Tuning a helical minibinder against a Bacillota nitroreductase

The site on this nitroreductase family protein from Bacillota posed a mixed chemical problem. Its nonpolar side chains lay among acids, bases and amides, so a binder had to cover greasy surface while accommodating charged groups that are costly to pull out of water. The starting point was a 75-residue helical minibinder. Every structure and outcome described here came from computational prediction, not from experiment.

Target sequence: MFYDLACKRRSYRDFTDEEVSLEDLNKIMEAGLLAPTGKNAKSVELVLVRDKNQLKALSTFKEAGACFLEKSKAAIVVLSKKDAPTYFQDASLAAIFIQLACEDMGLGSCWANTYKAKYKDDRDCKDFIRELLEIPSDFHVECVIGLGHKKEELKAKAADRKKIHYDKF

Starting binder: SNEWDKYLSEDEREEFREYLRRLSREELREKRRRILDVIEVYEEMLQDADGDDAENIAHLIMRAKVRLMLVEEAM

Computed backbone of the complex, before any changes:
């Protein structure tokens, strides 16, 4: 049931040495592309990174919070065309579909955020990612999702029902 | 004769040159800096690498260096 999947999904930053098959990676990425886009723009594109040295280089894209990518068996860079009407939301929805697909297959994943993250000298970390992976400048870079087989199962979460408001705040 | 084809093919170089021709001088300077940042990361990684990893990283560096040379040619 989807509710159970939502409870189980956690951020996993440590992974086994077991590879993730290209077949499974393709299904995960297809799930991301099935996320809704504003005005059906189909604005999202994905870059899969499996090369160990590219993963290590990618893990340096910001000062803190990306180093786990070096331990990932794969990373998916989530992009959207900047000229799409809701490109920011489109990319975020695709990214969460990817993470839910990972969890549904028993894989772990973690979102490495680019929003307001800085590369050295206050440069935009998204420009580093674009250059590293030869991504055209007309694409927004939403995040990098690292993934792999879980080393341990994290405890499922419960939603804080006090944050739900009925008919008024 | 076939100096850099193993790092960046003739088709890839021509496509990149066409892209670079659309850039302003300021955009070319920024592109150069970004490529240098990528090279720096790979060179730091190379210092601790051996065997197949060092070979792979050296290839990535050479690809980035060919791209850098094309940017400098456009400037």

In the starting model, the binder's second helix laid Val38, Val41, Tyr42 and Met45 across a patch formed by target Ala57, Phe128 and Leu132. Its third helix ran past target Lys52, Asn53, Gln54 and Glu134. Each mutant carried several replacements, all in the binder, and was compared with the current lead, which at first was the starting design.

1. The first mutant combined R33Q, I35V and R67K. Binder Arg33 had rested against the like-charged target Arg123, Ile35 had touched target Glu131, and Arg67 had formed salt bridges to target Glu131 and Glu134. The set was predicted to be neutral and was not kept. Gln33 and Val35 held the same partners, while Lys67 paired with Glu131 alone. Binder Arg34 also picked up Glu131, so the acid remained well matched by positive charge.

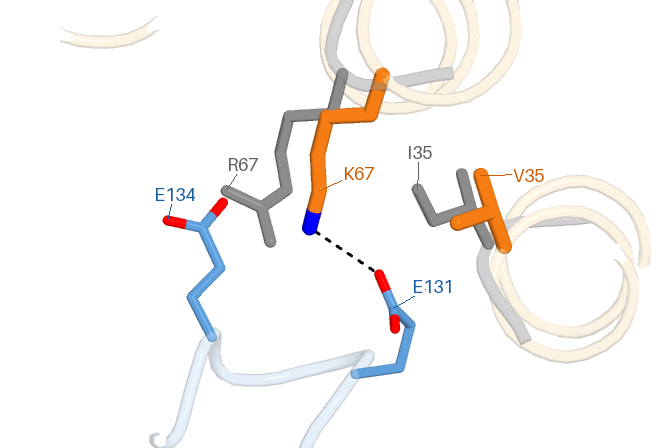
R67K and I35V near target Glu131 and Glu134, with old side chains in gray, new ones in orange and target residues in blue. The close-ups each come from a single predicted structure, whose polar contacts are dashed; the text goes by what most predictions agree on, which may be fewer bonds.

2. Next came K31R, E40G and V41M. Binder Lys31 had paired with target Glu131, Glu40 with target Lys120, and Val41 had sat on target Ala57 and Phe128. This mutant was predicted to be strongly deleterious. Arg31 kept its salt bridge and Met41 its partners, but Gly40 made no steady contact and binder Val38 lost target Phe128. Glycine may have loosened the helix, or the longer methionine may have disturbed the neighboring packing.

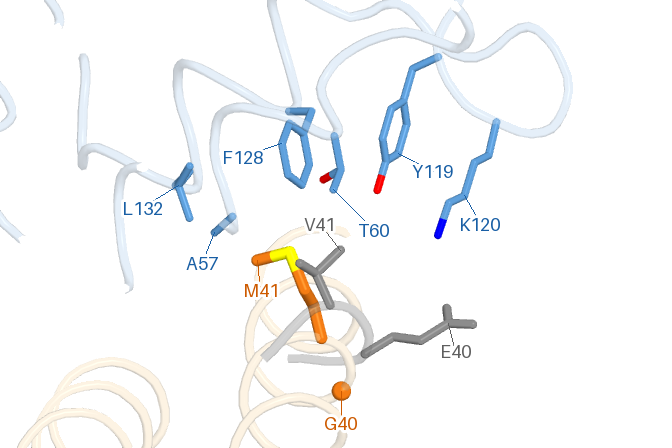
V41M and E40G with target Ala57, Lys120 and Phe128.

3. M45A and R67A shortened two long side chains. Binder Met45 had lain across target Asn53, Lys56 and Ala57, and Arg67 had bridged target Glu131 and Glu134. The pair was predicted to be severely damaging, and no binding orientation could be assigned with confidence. Alanine offers neither methionine's reach nor arginine's charge, and either loss could have been responsible.

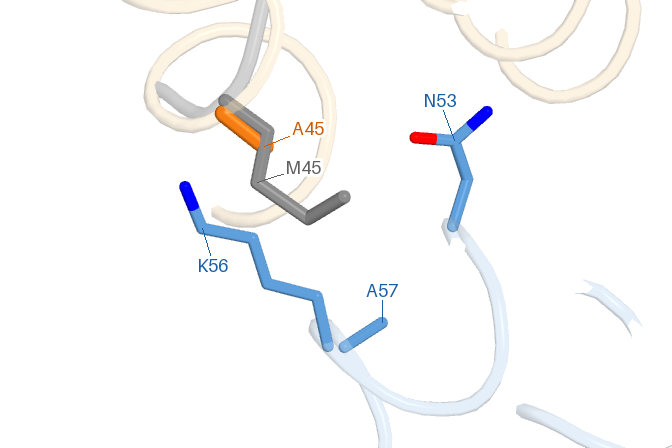
M45A, overlaid on the lead's pose, with target Asn53, Lys56 and Ala57.

4. K31N and R67L replaced two binder bases that shared target Glu131, with Arg67 also reaching target Glu134. The prediction was again strongly deleterious, with no reliable model of the complex. Neither asparagine nor leucine can form a salt bridge, so these target acids probably lacked enough countercharge.

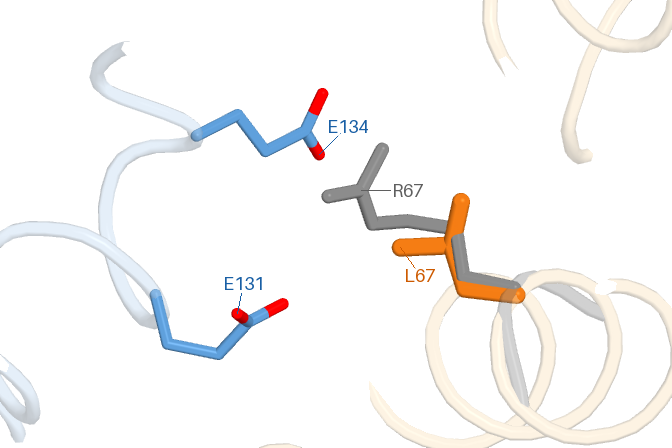
R67L, superimposed on the lead's pose, beside target Glu131 and Glu134.

5. R33Q was then paired with R34S. Binder Arg33 had leaned on target Arg123, while Arg34 had touched target Glu131 and formed a salt bridge with target Asp127. Together they were predicted to be tolerated, without a gain, and the lead stood. Gln33 still met Arg123, Ser34 touched only Glu131, and binder Asp37 gained target Phe128. The Asp127 bridge appeared dispensable, although relief of the repulsion at position 33 could have offset its loss.

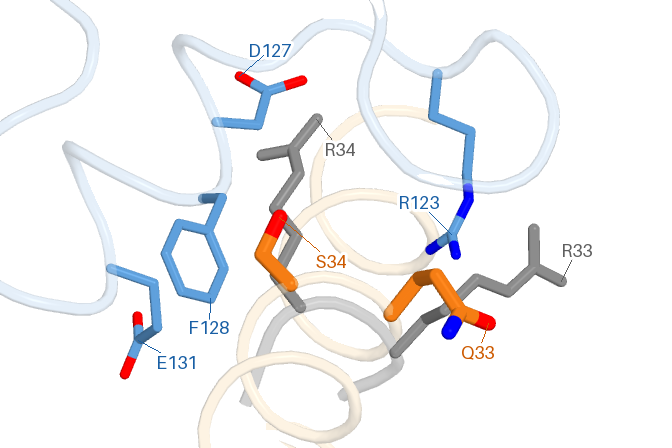
R34S and R33Q facing target Arg123, Asp127 and Glu131.

6. R33Y, R34Y and I35F placed aromatic rings where the binder had contacted target Arg123, Asp127 and Glu131. The combination was predicted to be highly damaging. Tyr33 hydrogen-bonded to target Asp121 and Arg123, and Tyr34 spread over to target Phe128 and bonded to the backbone of target Asp124. However, Phe35 only grazed Glu131, and binder Arg67 lost its bridge to that acid. The adjacent rings may have shifted the fit at a cost their new contacts could not repay.

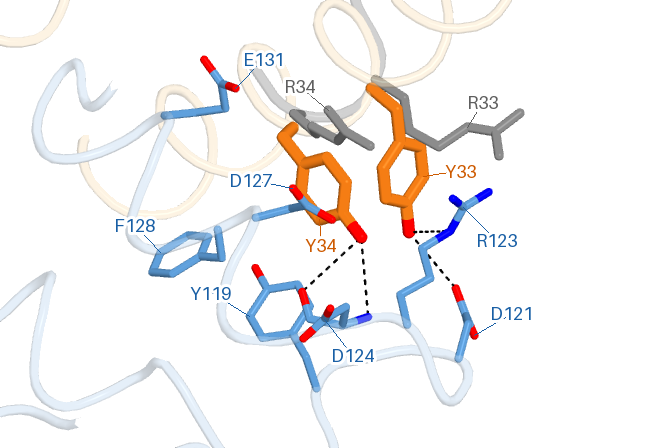
R34Y and R33Y among target Asp121, Arg123, Asp124, Asp127, Phe128 and Glu131.

7. Y19K altered a first-helix residue that had just brushed target Ser137, and R67Q altered the partner of target Glu131 and Glu134. This mutant was predicted to be deleterious, though less so than the earlier losses. Lys19 found no steady partner, and Gln67 made only a glancing contact with Glu134. Binder Arg34 gained a bridge to Glu131, but the result again suggested that position 67 needed a positive charge.

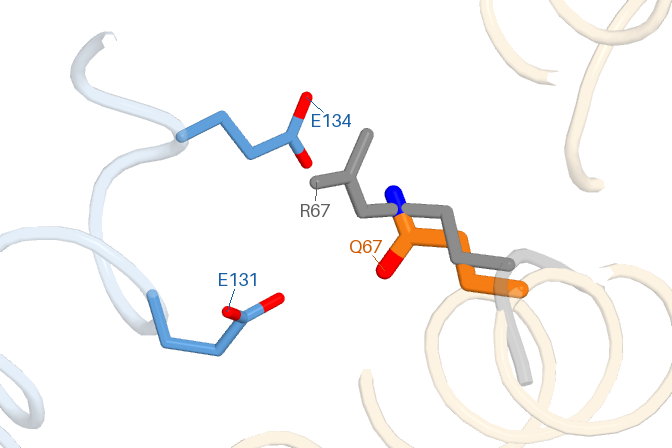
R67Q next to target Glu131 and Glu134.

8. K31M and R34Y removed the binder's salt bridges from Lys31 to target Glu131 and from Arg34 to target Asp127. The predicted effect was neutral, so neither was retained. Met31 still lay against Glu131, Tyr34 again made broad contact and bonded to the backbone of target Asp124, and binder Tyr19 gained hydrogen bonds to target Ser137. These contacts may have compensated for the lost charges. Since Tyr34 was acceptable here, R33Y or I35F became the likelier liability in mutant 6.

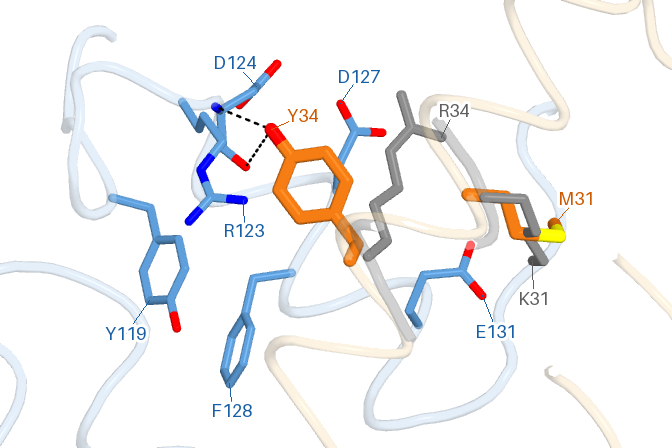
R34Y and K31M with target Arg123, Asp124, Asp127, Phe128 and Glu131.

9. R33Q, at the contact with target Arg123, was combined with D53L, where binder Asp53 had paired with target Lys52. The mutant was predicted to be severely deleterious and could not be placed reliably on the target. R33Q had already appeared in neutral mutants, so suspicion fell on D53L, which would offer a hydrocarbon to a charged lysine.

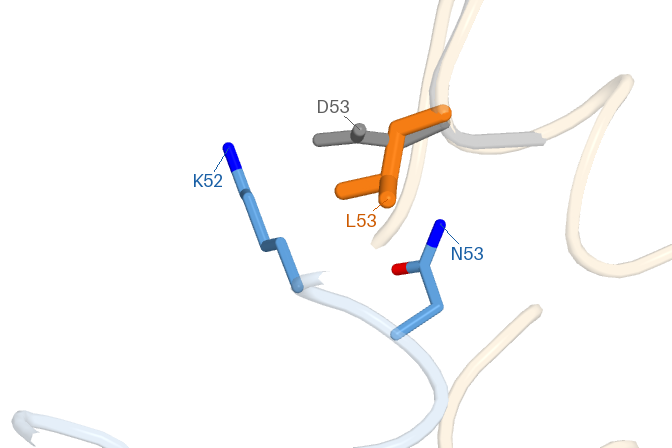
D53L, laid onto the lead's pose, near target Lys52 and Asn53.

10. Y42V, D53L and L60Y came together. Binder Tyr42 had covered target Ala57 and Leu132, Asp53 had paired with target Lys52, and Leu60 had touched target Gln54. The prediction was heavily damaging, and the binding mode was left uncertain. Valine might have left a gap over the nonpolar patch, but with D53L present again, little could be concluded about positions 42 and 60.

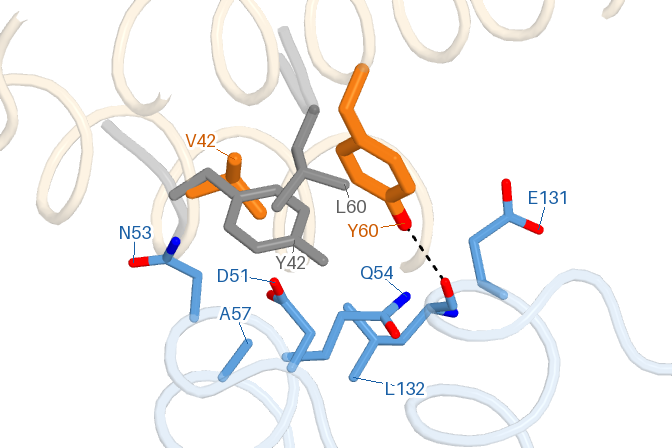
L60Y and Y42V with target Asp51, Gln54, Ala57 and Leu132.

11. L60F changed the binder residue resting on target Gln54, and R67K changed the one bridging target Glu131 and Glu134. This pair was predicted to be beneficial, and the mutant became the current lead. Phe60 kept Gln54 and extended to target Asp51, while Lys67 retained the Glu131 bridge. R67K had been part of a neutral mutant, so the broader face of phenylalanine was the likelier source of the gain, although it was never tested alone.

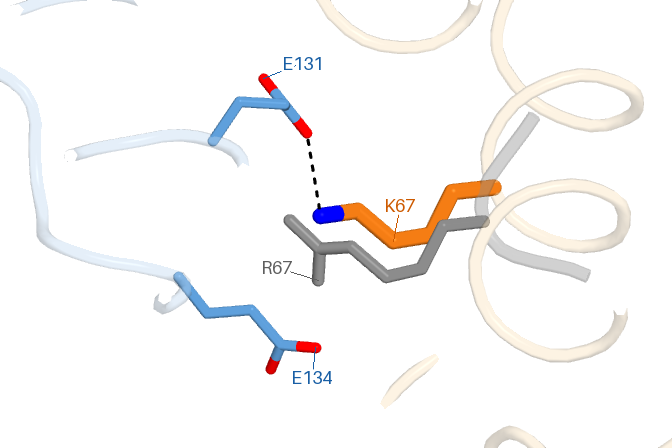
R67K alongside target Glu131 and Glu134.

12. D11A, E30R and E44K replaced three binder acids, none of which had steadily contacted the target. They were predicted to be advantageous, and all three joined Phe60 and Lys67 in the current lead. The new side chains made no steady contacts either. Binder Asp37 settled against target Tyr119, while Glu40 lost its bridge to target Lys120. These shifts did not explain the gain, which may have reflected a less negative binder or altered helix stability.

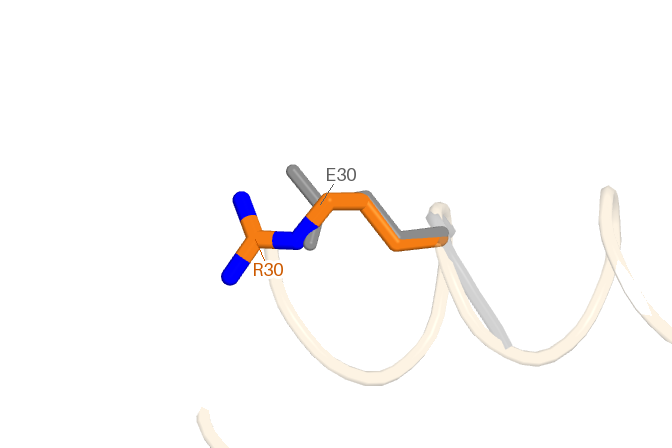
E30R, with no target residue close enough to be drawn.

13. R33Q returned with N56Q. In the current lead, binder Arg33 lay against target Arg123, and Asn56 only skimmed target Asp51 and Asn53. The mutant was predicted to be neutral and was set aside. Gln33 stayed on Arg123, and the longer Gln56 hydrogen-bonded to both Asp51 and Asn53, but binder Phe60 lost Asp51. One contact may simply have been traded for another.

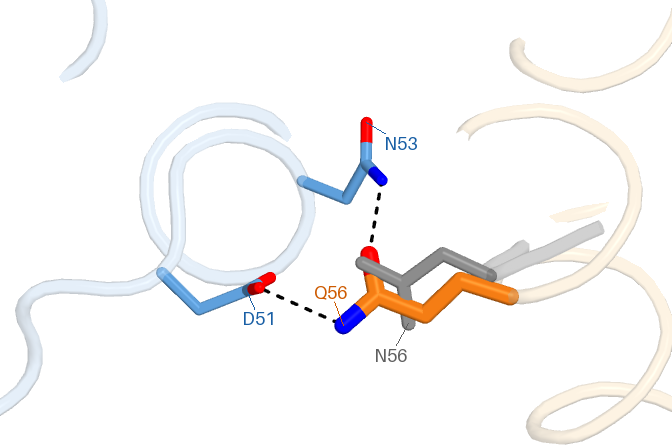
N56Q with target Asp51 and Asn53.

14. D48K reversed a binder charge with no steady target partner, while N56Q again lengthened the side chain skimming target Asp51 and Asn53. These replacements were predicted to be tolerated but no better, leaving the lead unchanged. Lys48 found no partner, and Gln56 made the same hydrogen bonds as Phe60 again left Asp51. Extra positive charge was apparently not helpful everywhere.

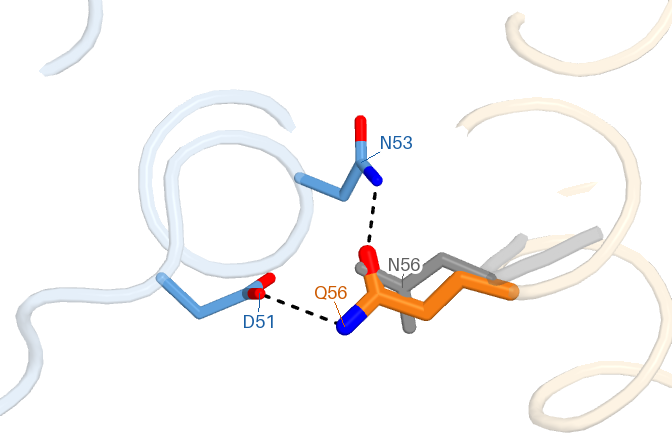
N56Q beside target Asp51 and Asn53.

15. R34P and D37Q followed. In the current lead, binder Arg34 touched target Asp127 and paired with target Glu131, while Asp37 touched target Tyr119 and paired with target Arg123. The outcome was predicted to be neutral, and neither was adopted. Pro34 lay against Asp127 and Glu131, and Gln37 against Arg123 and target Phe128. Proline usually strains a helix, yet it was accommodated, and packing seemed able to stand in for both salt bridges.

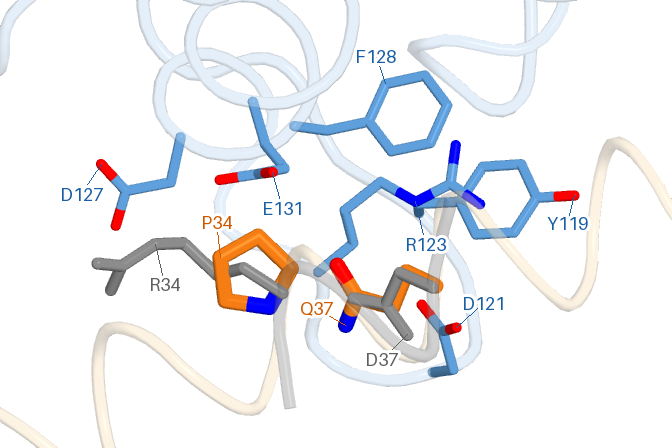
R34P and D37Q with target Tyr119, Arg123, Asp127, Phe128 and Glu131.

16. R34Y, N56Q and K67E were combined. Binder Arg34 and Lys67 had both paired with target Glu131, and Asn56 had lain at the edge of target Asp51 and Asn53. This mutant was predicted to be strongly damaging. Tyr34 and Gln56 made much the same contacts as in earlier neutral mutants, but Glu67 now faced target Glu131 and Glu134. Repulsion among these acids was the most plausible cause.

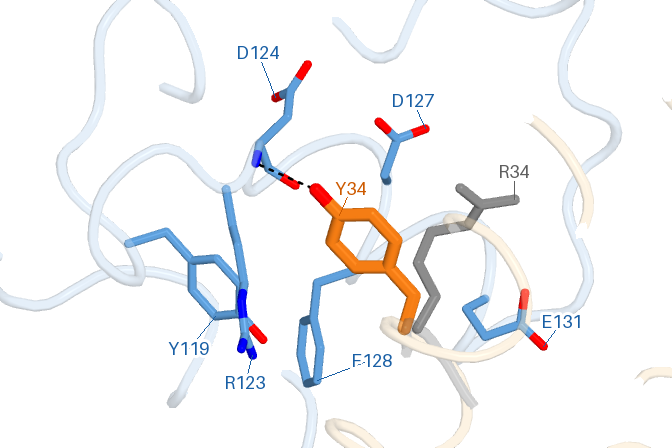
R34Y against target Arg123, Asp124, Asp127, Phe128 and Glu131.

17. I57M replaced the binder residue resting on target Asn53, and R63K the one paired with target Glu134. The two were predicted to be highly deleterious. Met57 and Lys63 kept those same interactions, so the contacts did not account for the loss. Isoleucine's branched shape or arginine's hydrogen-bonding geometry may have mattered.

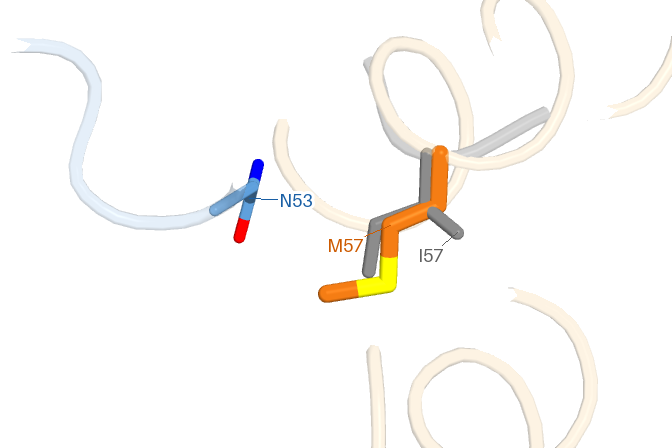
I57M next to target Asn53.

The best design overall was mutant 12, carrying D11A, E30R, E44K, L60F and R67K. It was predicted to improve on the starting binder, and its interface was modelled with confidence.

Final binder: SNEWDKYLSEAEREEFREYLRRLSREELRRKRRRILDVIEVYEKMLQDADGDDAENIAHFIMRAKVKLMLVEEAM

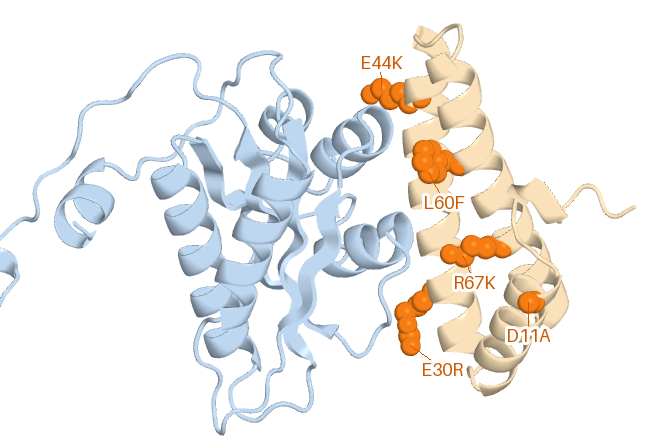
The final complex, with the target in pale blue, the binder in pale orange and the side chains that differ from the start as orange spheres.

For this target, the predictions favored a nonpolar center flanked by matched charges, although no replacement was tested singly. Binder Val38, Val41, Tyr42 and Met45 covered target Ala57, Phe128 and Leu132, and mutants that resized the last three fared poorly. The clearest preferences were arginine or lysine at binder position 67, facing target Glu131, and aspartate at binder position 53, facing target Lys52. Phenylalanine at binder position 60, against target Asp51 and Gln54, was favored, as was keeping binder Ile57 and Arg63 together.

Binder positions 31, 33, 34, 37 and 56 accepted some variation without a predicted gain, whereas replacing the acids at 11, 30 and 44 as a group helped. The predictions argued against an uncharged or acidic residue at 67, leucine at 53, a run of aromatics at 33 to 35, and glycine at 40 combined with methionine at 41.